Scientist: The target is a STAS/SEC14 domain-containing protein from Erythrobacteraceae: MQTLAPTFSVVPDLKRNEVFFTASGLWDAQVLADFSRELLARAKPFYSAGIKMRVLGDLTGFVTQTREIAEGIRLVVNESARLGVVRTAIVSDSKLAEMQYKRINDGINLEVFANRAEALAWLRSA

The starting design is a 65-residue minibinder: QNISEELKEFVRELAKILMRIAKKEIKKDGNSGKSEKLSRRLRLFVIVMREILKEAEEEQEKKKQ

Predicted complex (target, then binder):
């Protein structure tokens, strides 16, 4: 049974200069703030040293978010280029997510994939 | 790359949108008397943002040496 309980995880790969996150459920401002704090903490070894990084976000557990939360997620993605994120791969089988997140990648390198293996292959192809 | 300035800008933009979302959530719950609970949420958020800004300032001081 799918749940609306919000969750996330953030795991860096220091050998490959990658950050992986997952996100599920329905979010509010507090969850988005906690997630953003965790992303910044886990990415700190990269941006504090000027090391460029690649990000994979697995959103397969995400339900449709409010417009405001979707805008917040778009902002985090757009502004992450400031910290050295050079590619972002999003995993989702939702048509809505494809429409929402691809439109916000103007000026950043972001693609949406239906499965994780394709996302990883693209993330590492450059 | 001026990472301390870029981190400051990231945090400023993040703080602005989180505050806007939180204010809309307070208005949505405002008829329920949840104002104090939401105020605690905002205070925790401000504490987190202060920690991040303090780290960026410390990195900027190191670069000036």
């Amino acid at each position: 049974m799918q749940t609306l309980a919000p969750t996330f995880s953030v795991v860096p790969d220091l050998k490959r200069n990658e950050v992986f996150f997952t996100a599920s459920g329905l979010w509010d401002a507090q969850v988005l703030a906690d997630f953003s704090r965790e992303l910044l903490a886990r990415a700190k070894p990269f941006y504090s040293a000027g090391i460029k990084m690649r990000v994979l976000g697995d959103l397969t557990g995400f339900v449709t978010q409010t417009r405001e939360i979707a805008e917040g997620i778009r902002l985090v993605v757009n502004e992450s280029a400031r910290l050295g994120v050079v590619r972002t791969a999003i995993v989702s089988d939702s048509k809505l997510a494809e429409m929402q997140y691809k439109r916000i990648n103007d000026g950043i390198n972001l693609e949406v994939f239906a499965n994780r293996a394709e996302a990883l292959a693209w993330l590492r192809s450059a | 790359q001026n990472i301390s300035e870029e981190l400051k800008e990231f945090v400023r933009e993040l703080a602005k949108i989180l505050m806007r979302i939180a204010k809309k959530e307070i208005k949505k719950d405002g008829n329920s008397g949840k104002s104090e609970k939401l105020s605690r949420r905002l205070r925790l958020f401000v504490i987190v943002m202060r920690e991040i800004l303090k780290e960026a300032e410390e990195e900027q001081e190191k670069k000036k040496q």

Where do they meet?

Colleague: Two binder helices lie across a mostly helical site. Helix 1 covers the target's hydrophobic Leu75, Val76 and Leu83, alongside acidic Glu68, Glu71 and Glu79. Helix 2 passes the target's Arg37, Leu40 and Lys44. All structures and binding effects here are computed estimates, untested by experiment.

Scientist: The first round changes the binder's Glu6 to Ala, Lys23 to Glu, Leu42 to Ile and Glu51 to Lys. Only Glu6 has a steady partner, forming a salt bridge with target Arg82. What happens?

Colleague: Predicted binding is about the same, so the starting design remains the baseline, the best design so far. Ala6 touches Arg82 without the bridge. Elsewhere, binder Arg41 gains a hydrogen bond to target Gln30, so gains may offset losses.

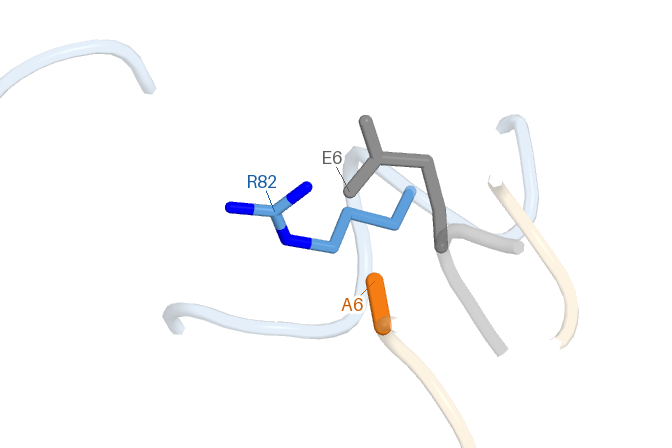
Glu6 to Ala beside target Arg82, with the old binder overlaid on the new pose, the old side chain gray, the new orange and the target blue. Here and below, any dashes link polar atoms that lie close in one sampled model; the text counts only contacts that most of the models share.

Scientist: What about Val48 to Asp and Lys63 to Arg in helix 2? Val48 rests against target Arg37, while Lys63 has no lasting contact.

Colleague: The pair comes out ahead in the prediction and becomes the baseline. Asp48 still lies against Arg37, and Arg63 finds no steady partner. An acid plausibly suits that positive neighbour, though neither replacement is tested alone.

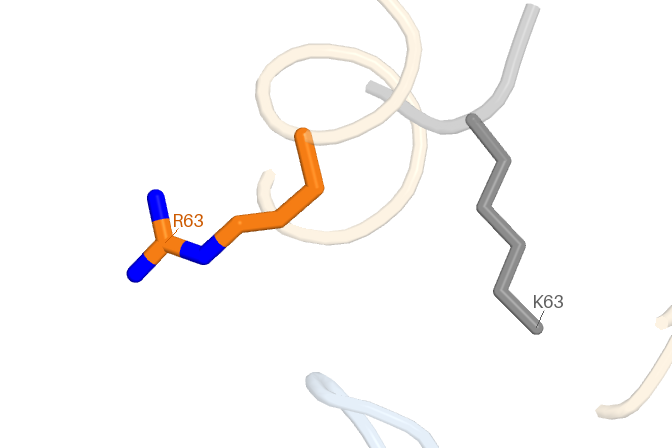
Lys63 to Arg, with the old binder overlaid on the new pose and no target residue near enough to draw.

Scientist: On the same helix come Leu44 to Asp and Ala56 to Val. Leu44 makes no steady contact, and Ala56 touches target Lys44, Tyr47 and Ser48.

Colleague: The modelled interaction gets stronger, and both are kept. Asp44 stays off the interface, while Val56 rests on target Lys44. Binder Ile3 and Phe10 regain contacts with target Leu83 and Leu40 respectively, but other contacts disappear, leaving the cause unclear.

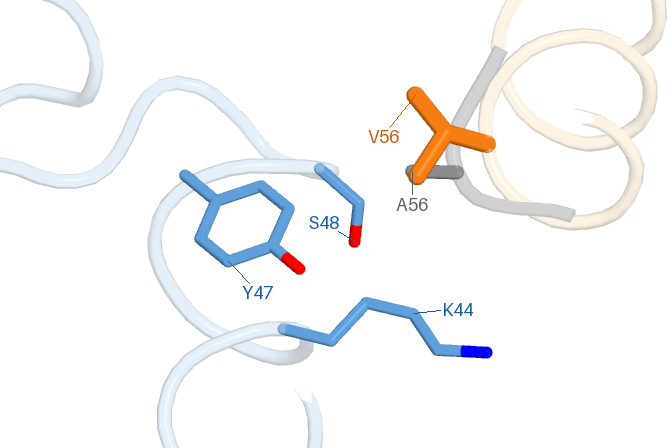
Ala56 to Val beside target Lys44, Tyr47 and Ser48.

Scientist: In helix 1, Glu9 lies against target Arg82. How does Glu9 to Arg fare?

Colleague: It is predicted to bind more tightly and is carried forward. Arg9 forms a salt bridge with target Glu79. That pairing apparently outweighs both the like charge of nearby Arg82 and the loss of binder Glu6's bridge to it.

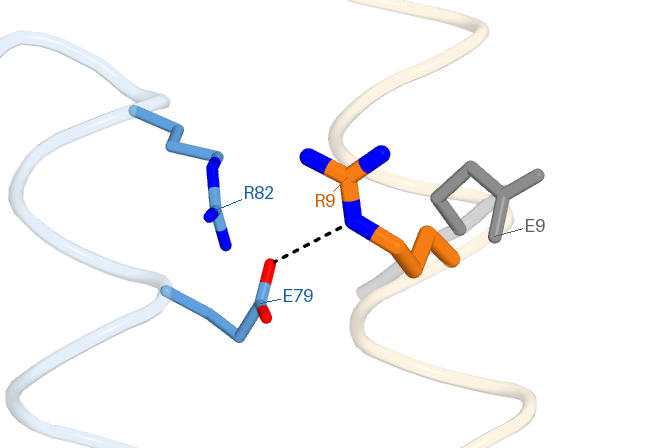
Glu9 to Arg with target Glu79 and Arg82.

Scientist: And Ile3 to Pro? Ile3, near the start of helix 1, contacts target Tyr47 and Leu83.

Colleague: The prediction is essentially level, so the baseline stands. Pro3 keeps Tyr47 and gives up Leu83. Proline is often tolerated in a helix's first turn, which may apply here.

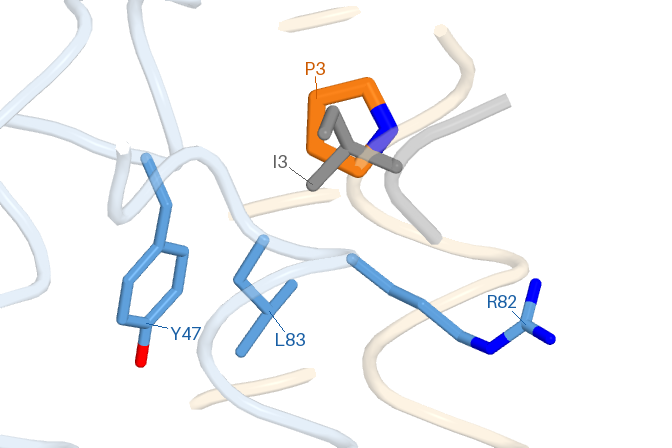
Ile3 to Pro near target Tyr47, Arg82 and Leu83.

Scientist: The next round combines Leu14 to Phe, Arg41 to Gln, Asp48 to Asn and Arg63 to Glu. On the target, Leu14 touches Leu75, Arg41 meets Gln30 and bridges to Asp34, Asp48 now bridges to Arg37, and Arg63 touches Ala49.

Colleague: It underperforms badly in silico and is dropped. Phe14 reaches target Leu32, Ser36, Gly72, Leu75 and Val76. Gln41 hydrogen-bonds to Gln30 and Asn48 stays against Arg37, but both salt bridges vanish, and Glu63 loses contact. Lost charge pairing or crowding by the ring could be responsible.

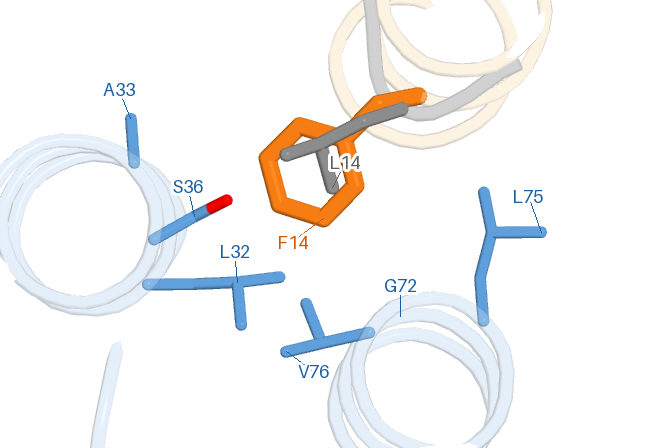
Leu14 to Phe among target Leu32, Ser36, Gly72, Leu75 and Val76.

Scientist: What does Glu6 to Ala do alone? In this baseline, Glu6 touches target Arg82 and sits near the like charge of Glu79.

Colleague: It is expected to reduce affinity, so Glu6 stays. Ala6 still touches Arg82, while distant binder Ile52 loses target Leu40. The local contacts offer no clear explanation.

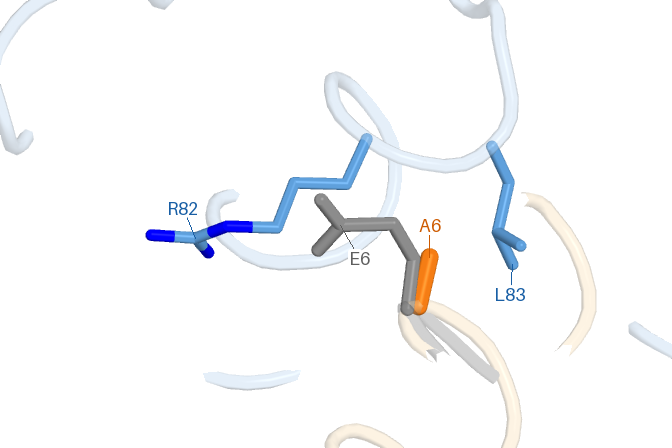
Glu6 to Ala near target Arg82 and Leu83.

Scientist: How about Ile3 to Phe with Arg20 to Ser? Ile3 sits on target Tyr47 and Leu83, and Arg20 forms a salt bridge with target Glu71.

Colleague: That comes out far behind in the prediction, and neither is kept. Phe3 adds target Gly50, Arg82 and Gly84 to its contacts, while Ser20 has no steady partner. The ring may fit poorly, the bridge may be missed, or both.

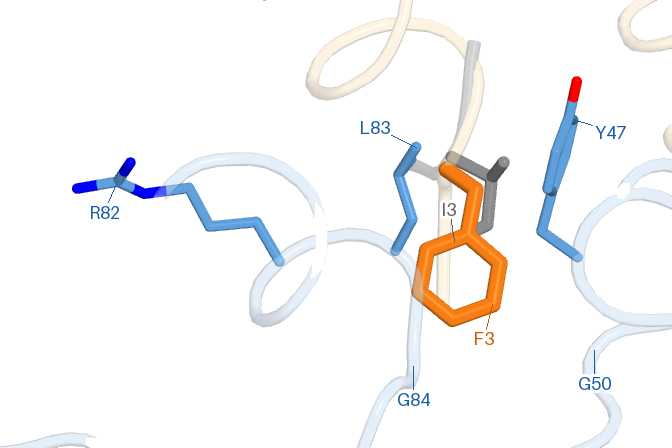
Ile3 to Phe with target Tyr47, Gly50, Arg82, Leu83 and Gly84.

Scientist: Further along helix 1 are Ile21 to Tyr and Ala22 to Leu. Ile21 contacts target Ala29, Glu68 and Ile69, while Ala22 only grazes Ala29.

Colleague: The modelled interaction gets much weaker, and the baseline holds. Tyr21 keeps those partners and adds target Asp28, which binder Glu25 stops touching. Leu22 makes no stable contact. The added bulk may disturb how this end of the helix sits.

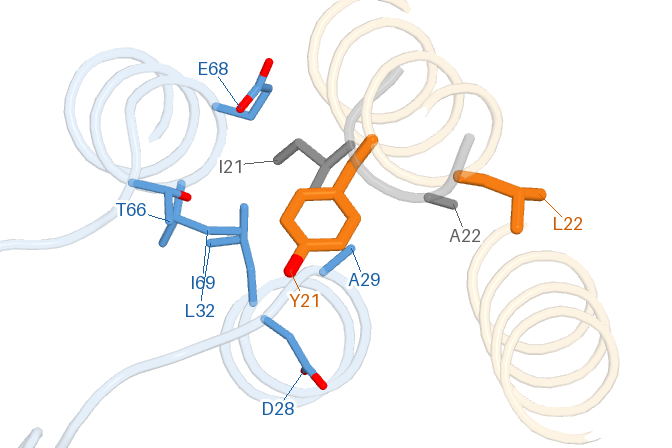
Ile21 to Tyr and Ala22 to Leu near target Asp28, Ala29, Glu68 and Ile69.

Scientist: Now take Glu13 to Arg, Ile21 to Thr, Arg50 to Asn and Ile52 to Leu. Glu13 touches target Leu75, Ile21 has the same partners as before, Arg50 has none, and Ile52 meets target Leu40 and Ala41.

Colleague: This set outperforms the baseline in silico and takes its place. Arg13 keeps Leu75 and adds a salt bridge to target Glu79. Thr21 holds target Ala29 and Glu68, Leu52 meets target Leu40 and Lys44, and Asn50 remains free. The new bridge is a plausible contributor, though its effect is not isolated.

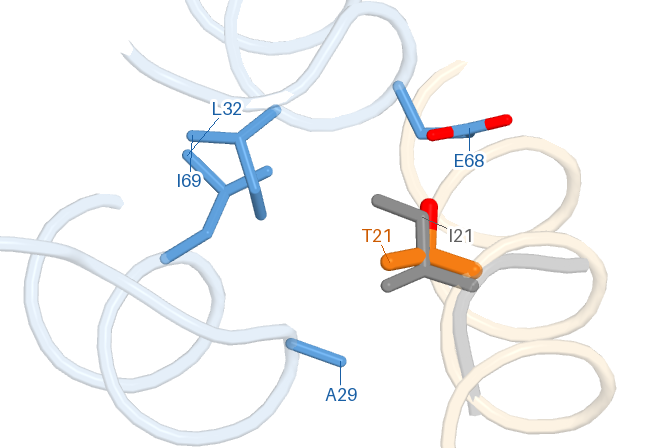
Ile21 to Thr beside target Ala29, Leu32, Glu68 and Ile69.

Scientist: What of Glu6 to Ala with Ile17 to Phe? Glu6 again bridges to target Arg82, and Ile17 lies over target Glu71, Gly72 and Leu75.

Colleague: Expected affinity hardly moves, and neither is adopted. Ala6 touches Arg82 without bridging. Phe17 adds target Glu68, but binder Arg20 loses its bridge to Glu71, so extra packing may balance lost charge pairs.

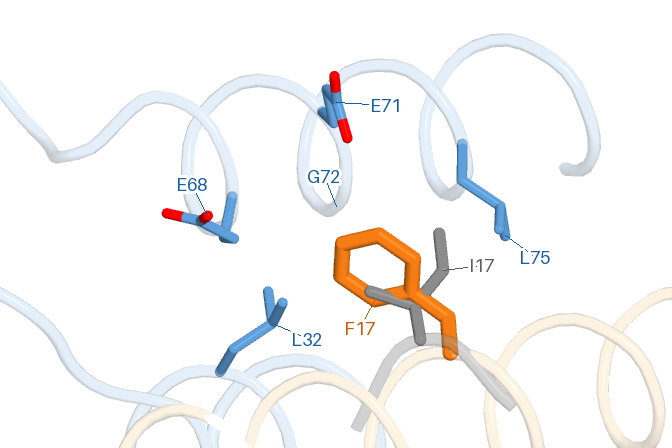
Ile17 to Phe among target Glu68, Glu71, Gly72 and Leu75.

Scientist: Suppose Ile17 to Phe, on that same patch, comes with Lys16 to Glu, where the lysine has no steady target contact?

Colleague: The prediction is again about even, leaving the baseline in place. Phe17 makes the same trade. Glu16 stays clear of the target, probably explaining why the charge reversal is tolerated.

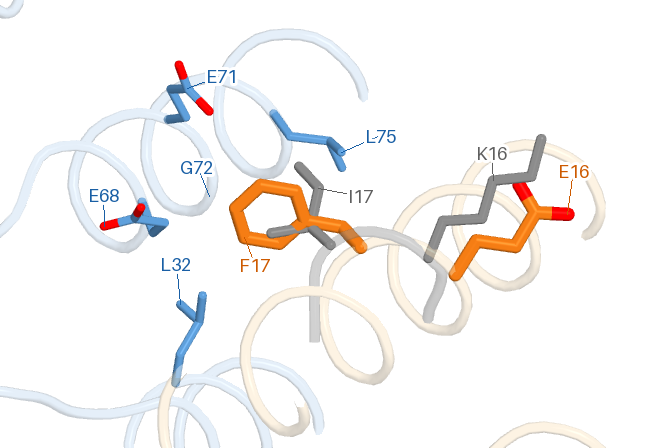
Ile17 to Phe and Lys16 to Glu, with target Glu68, Glu71, Gly72 and Leu75.

Scientist: And Ile17 to Phe with Ile3 to Pro, changing the residues over target Leu75 and Tyr47 respectively?

Colleague: Computed binding is comparable, so both isoleucines remain. Pro3 touches only Tyr47, and Phe17 again reaches target Glu68 as binder Arg20's bridge goes. The larger ring seems to offer no net advantage.

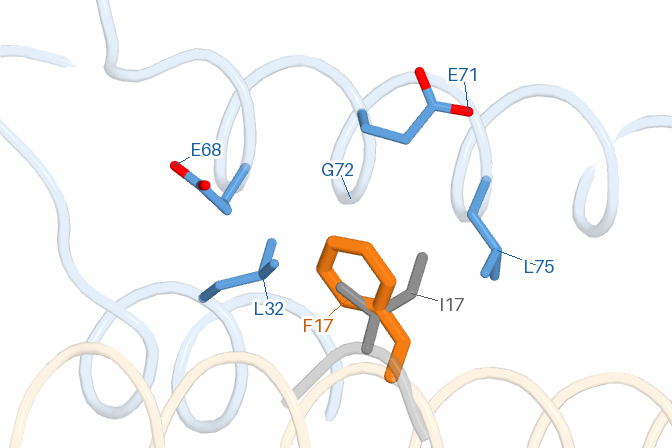
Ile17 to Phe near target Leu32, Glu68, Glu71, Gly72 and Leu75.

Scientist: Another round pairs Ile3 to Pro with Glu6 to Ala. Those residues contact target Tyr47 and Leu83, and bridge to target Arg82, respectively.

Colleague: It roughly ties in silico and is not carried forward. Pro3 keeps Tyr47, while Ala6 touches Arg82 and Leu83. Since Ala6 alone comes out behind on an earlier baseline, its cost seems to depend on the surrounding sequence.

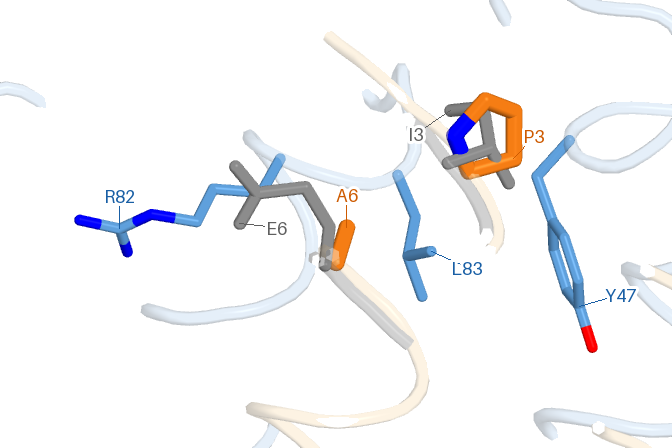
Glu6 to Ala and Ile3 to Pro beside target Tyr47, Arg82 and Leu83.

Scientist: What about Glu25 to Asn? Glu25 lies against target Asp28, a like charge, and Ala29, whose backbone it hydrogen-bonds.

Colleague: The variant is predicted to bind far more weakly, so Glu25 stays. Asn25 has no lasting target contact. The shorter side chain probably cannot reach the backbone, and that anchor appears to matter more than any repulsion from Asp28.

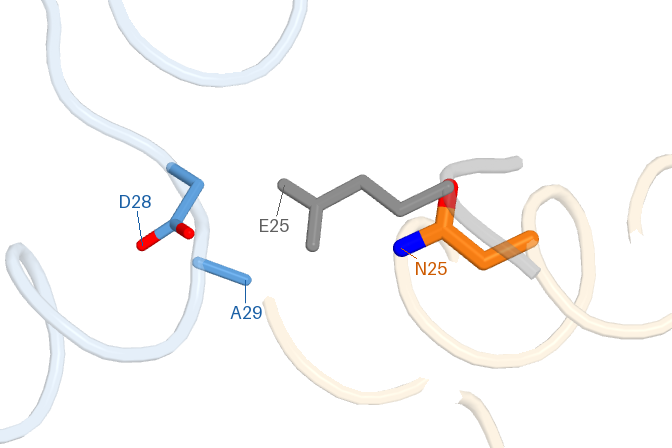
Glu25 to Asn with target Asp28 and Ala29.

Scientist: Then come Ile17 to Arg, Ala22 to Gln, Phe45 to Glu and Arg63 to Tyr. On the target, Ile17 covers Glu71, Gly72 and Leu75, Ala22 brushes Ala29, Phe45 rests on Ala33 and Arg37, and Arg63 touches Ala49 and hydrogen-bonds to Ser48's backbone.

Colleague: Together they are expected to reduce affinity sharply, and are discarded. The binder cannot be placed reliably, so its new contacts are unknown. Putting charges at two hydrophobic packing positions is a likely cause.

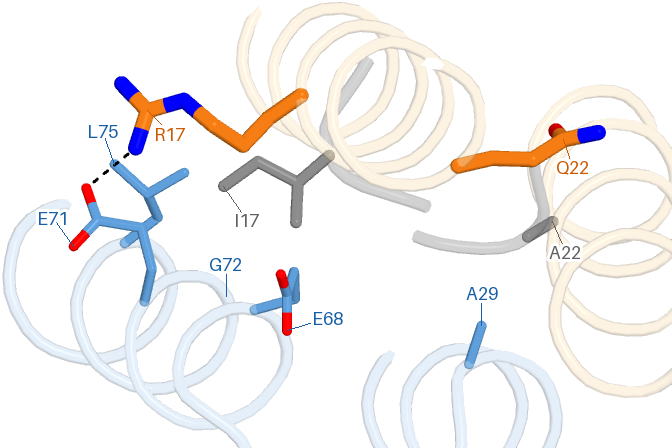
Ile17 to Arg and Ala22 to Gln, with target Ala29, Glu71, Gly72 and Leu75.

Scientist: How do Phe10 to Arg and Leu14 to Asp fare? Phe10 sits among target Leu40, Val76, Glu79 and Leu83, and Leu14 touches target Leu75.

Colleague: They fall far behind in the prediction and are not kept. No dependable binding arrangement emerges. Burying charges against this largely nonpolar patch would presumably be costly, though the two effects cannot be separated.

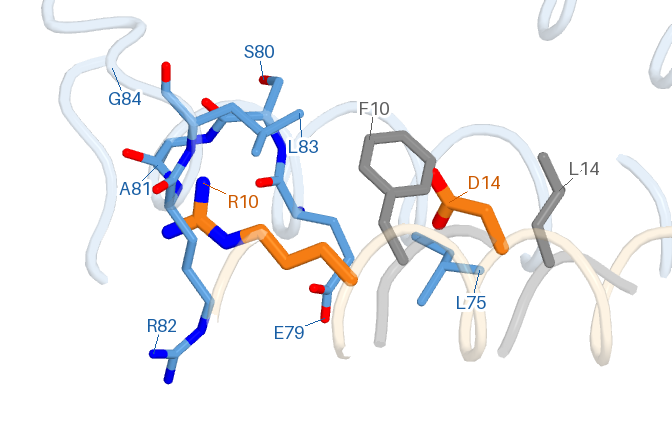
Phe10 to Arg and Leu14 to Asp, overlaid on the earlier design's pose, near target Leu75, Glu79, Arg82 and Leu83.

Scientist: What about Ile17 to Phe with Lys24 to Arg? Ile17 covers the patch around target Gly72, and Lys24 forms a salt bridge with target Glu68.

Colleague: Modelled binding is little changed, and the baseline stays. Phe17 reaches Glu68, Arg24 only skims it, and binder Arg20 loses its bridge. These bridges seem dispensable, at least with the ring present.

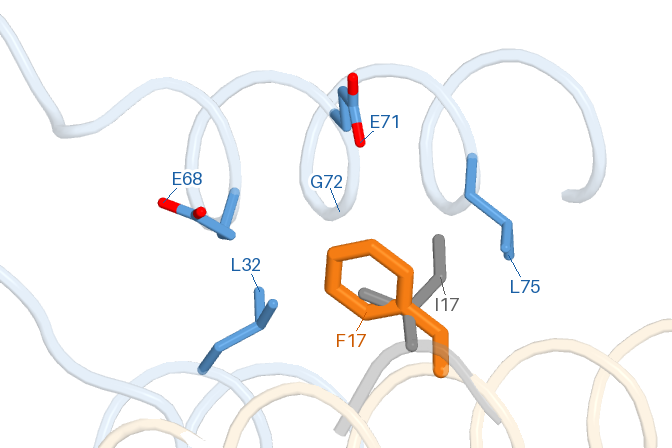
Ile17 to Phe beside target Glu68, Glu71, Gly72 and Leu75.

Scientist: Consider Arg20 to Val, Thr21 to Ser, Arg41 to His and Leu52 to Pro. On the target, Arg20 bridges to Glu71, Thr21 touches Ala29 and Glu68, Arg41 meets Gln30 and bridges to Asp34, and Leu52 contacts Leu40 and Lys44.

Colleague: This variant underperforms heavily in silico and is set aside. Val20 just brushes Glu68, Ser21 keeps only Glu68, and His41 and Pro52 lose their partners. Proline may also distort helix 2, compounding those losses.

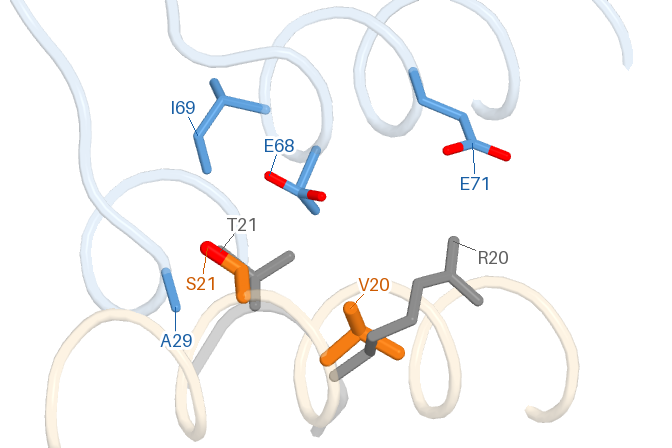
Thr21 to Ser and Arg20 to Val near target Ala29, Glu68, Ile69 and Glu71.

Scientist: Which design is best overall?

Colleague: The one from round ten, predicted to bind far more tightly than the start: QNISEELKRFVRRLAKILMRTAKKEIKKDGNSGKSEKLSRRLRDFVIDMNELLKEVEEEQEKRKQ

It carries Glu9 to Arg, Glu13 to Arg, Ile21 to Thr, Leu44 to Asp, Val48 to Asp, Arg50 to Asn, Ile52 to Leu, Ala56 to Val and Lys63 to Arg.

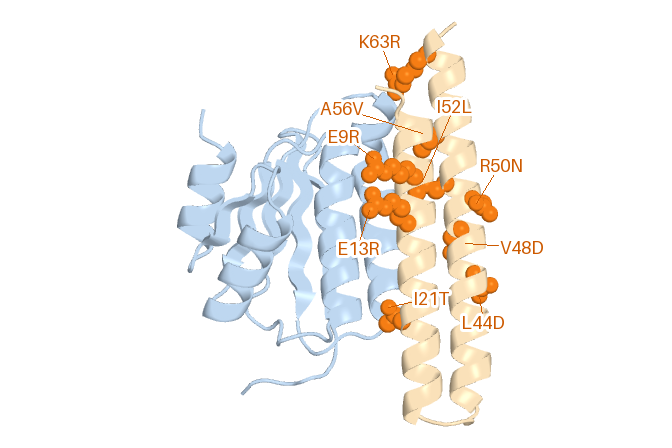
The final complex, with the target pale blue, the binder pale orange and side chains differing from the start as orange spheres.

Scientist: So what does this target want from a binder?

Colleague: The predictions favor a hydrophobic centre, with binder Phe10, Leu14, Ile17, Leu18, Phe45 and Leu52 covering the target's surface around Ala33, Leu40, Leu75 and Leu83. Around it they favor complementary charges: binder Arg9 and Arg13 for target Glu79, binder Arg41 for target Asp34, and the binder acids Asp48, Glu55 and Glu59 for target Arg37 and Lys44. Single replacements most directly support Arg9, Glu6 on one baseline, and Glu25 with its hydrogen bond to the target backbone.

The predictions argue against shortening Glu25 to Asn. From combined replacements, and so less certainly, they also disfavor charges in the hydrophobic centre, bulky residues at binder positions 21 and 22, and proline within helix 2. Larger aromatic rings at binder positions 3, 14, 17 and 21 touch more of the target, yet no variant carrying one improves predicted binding.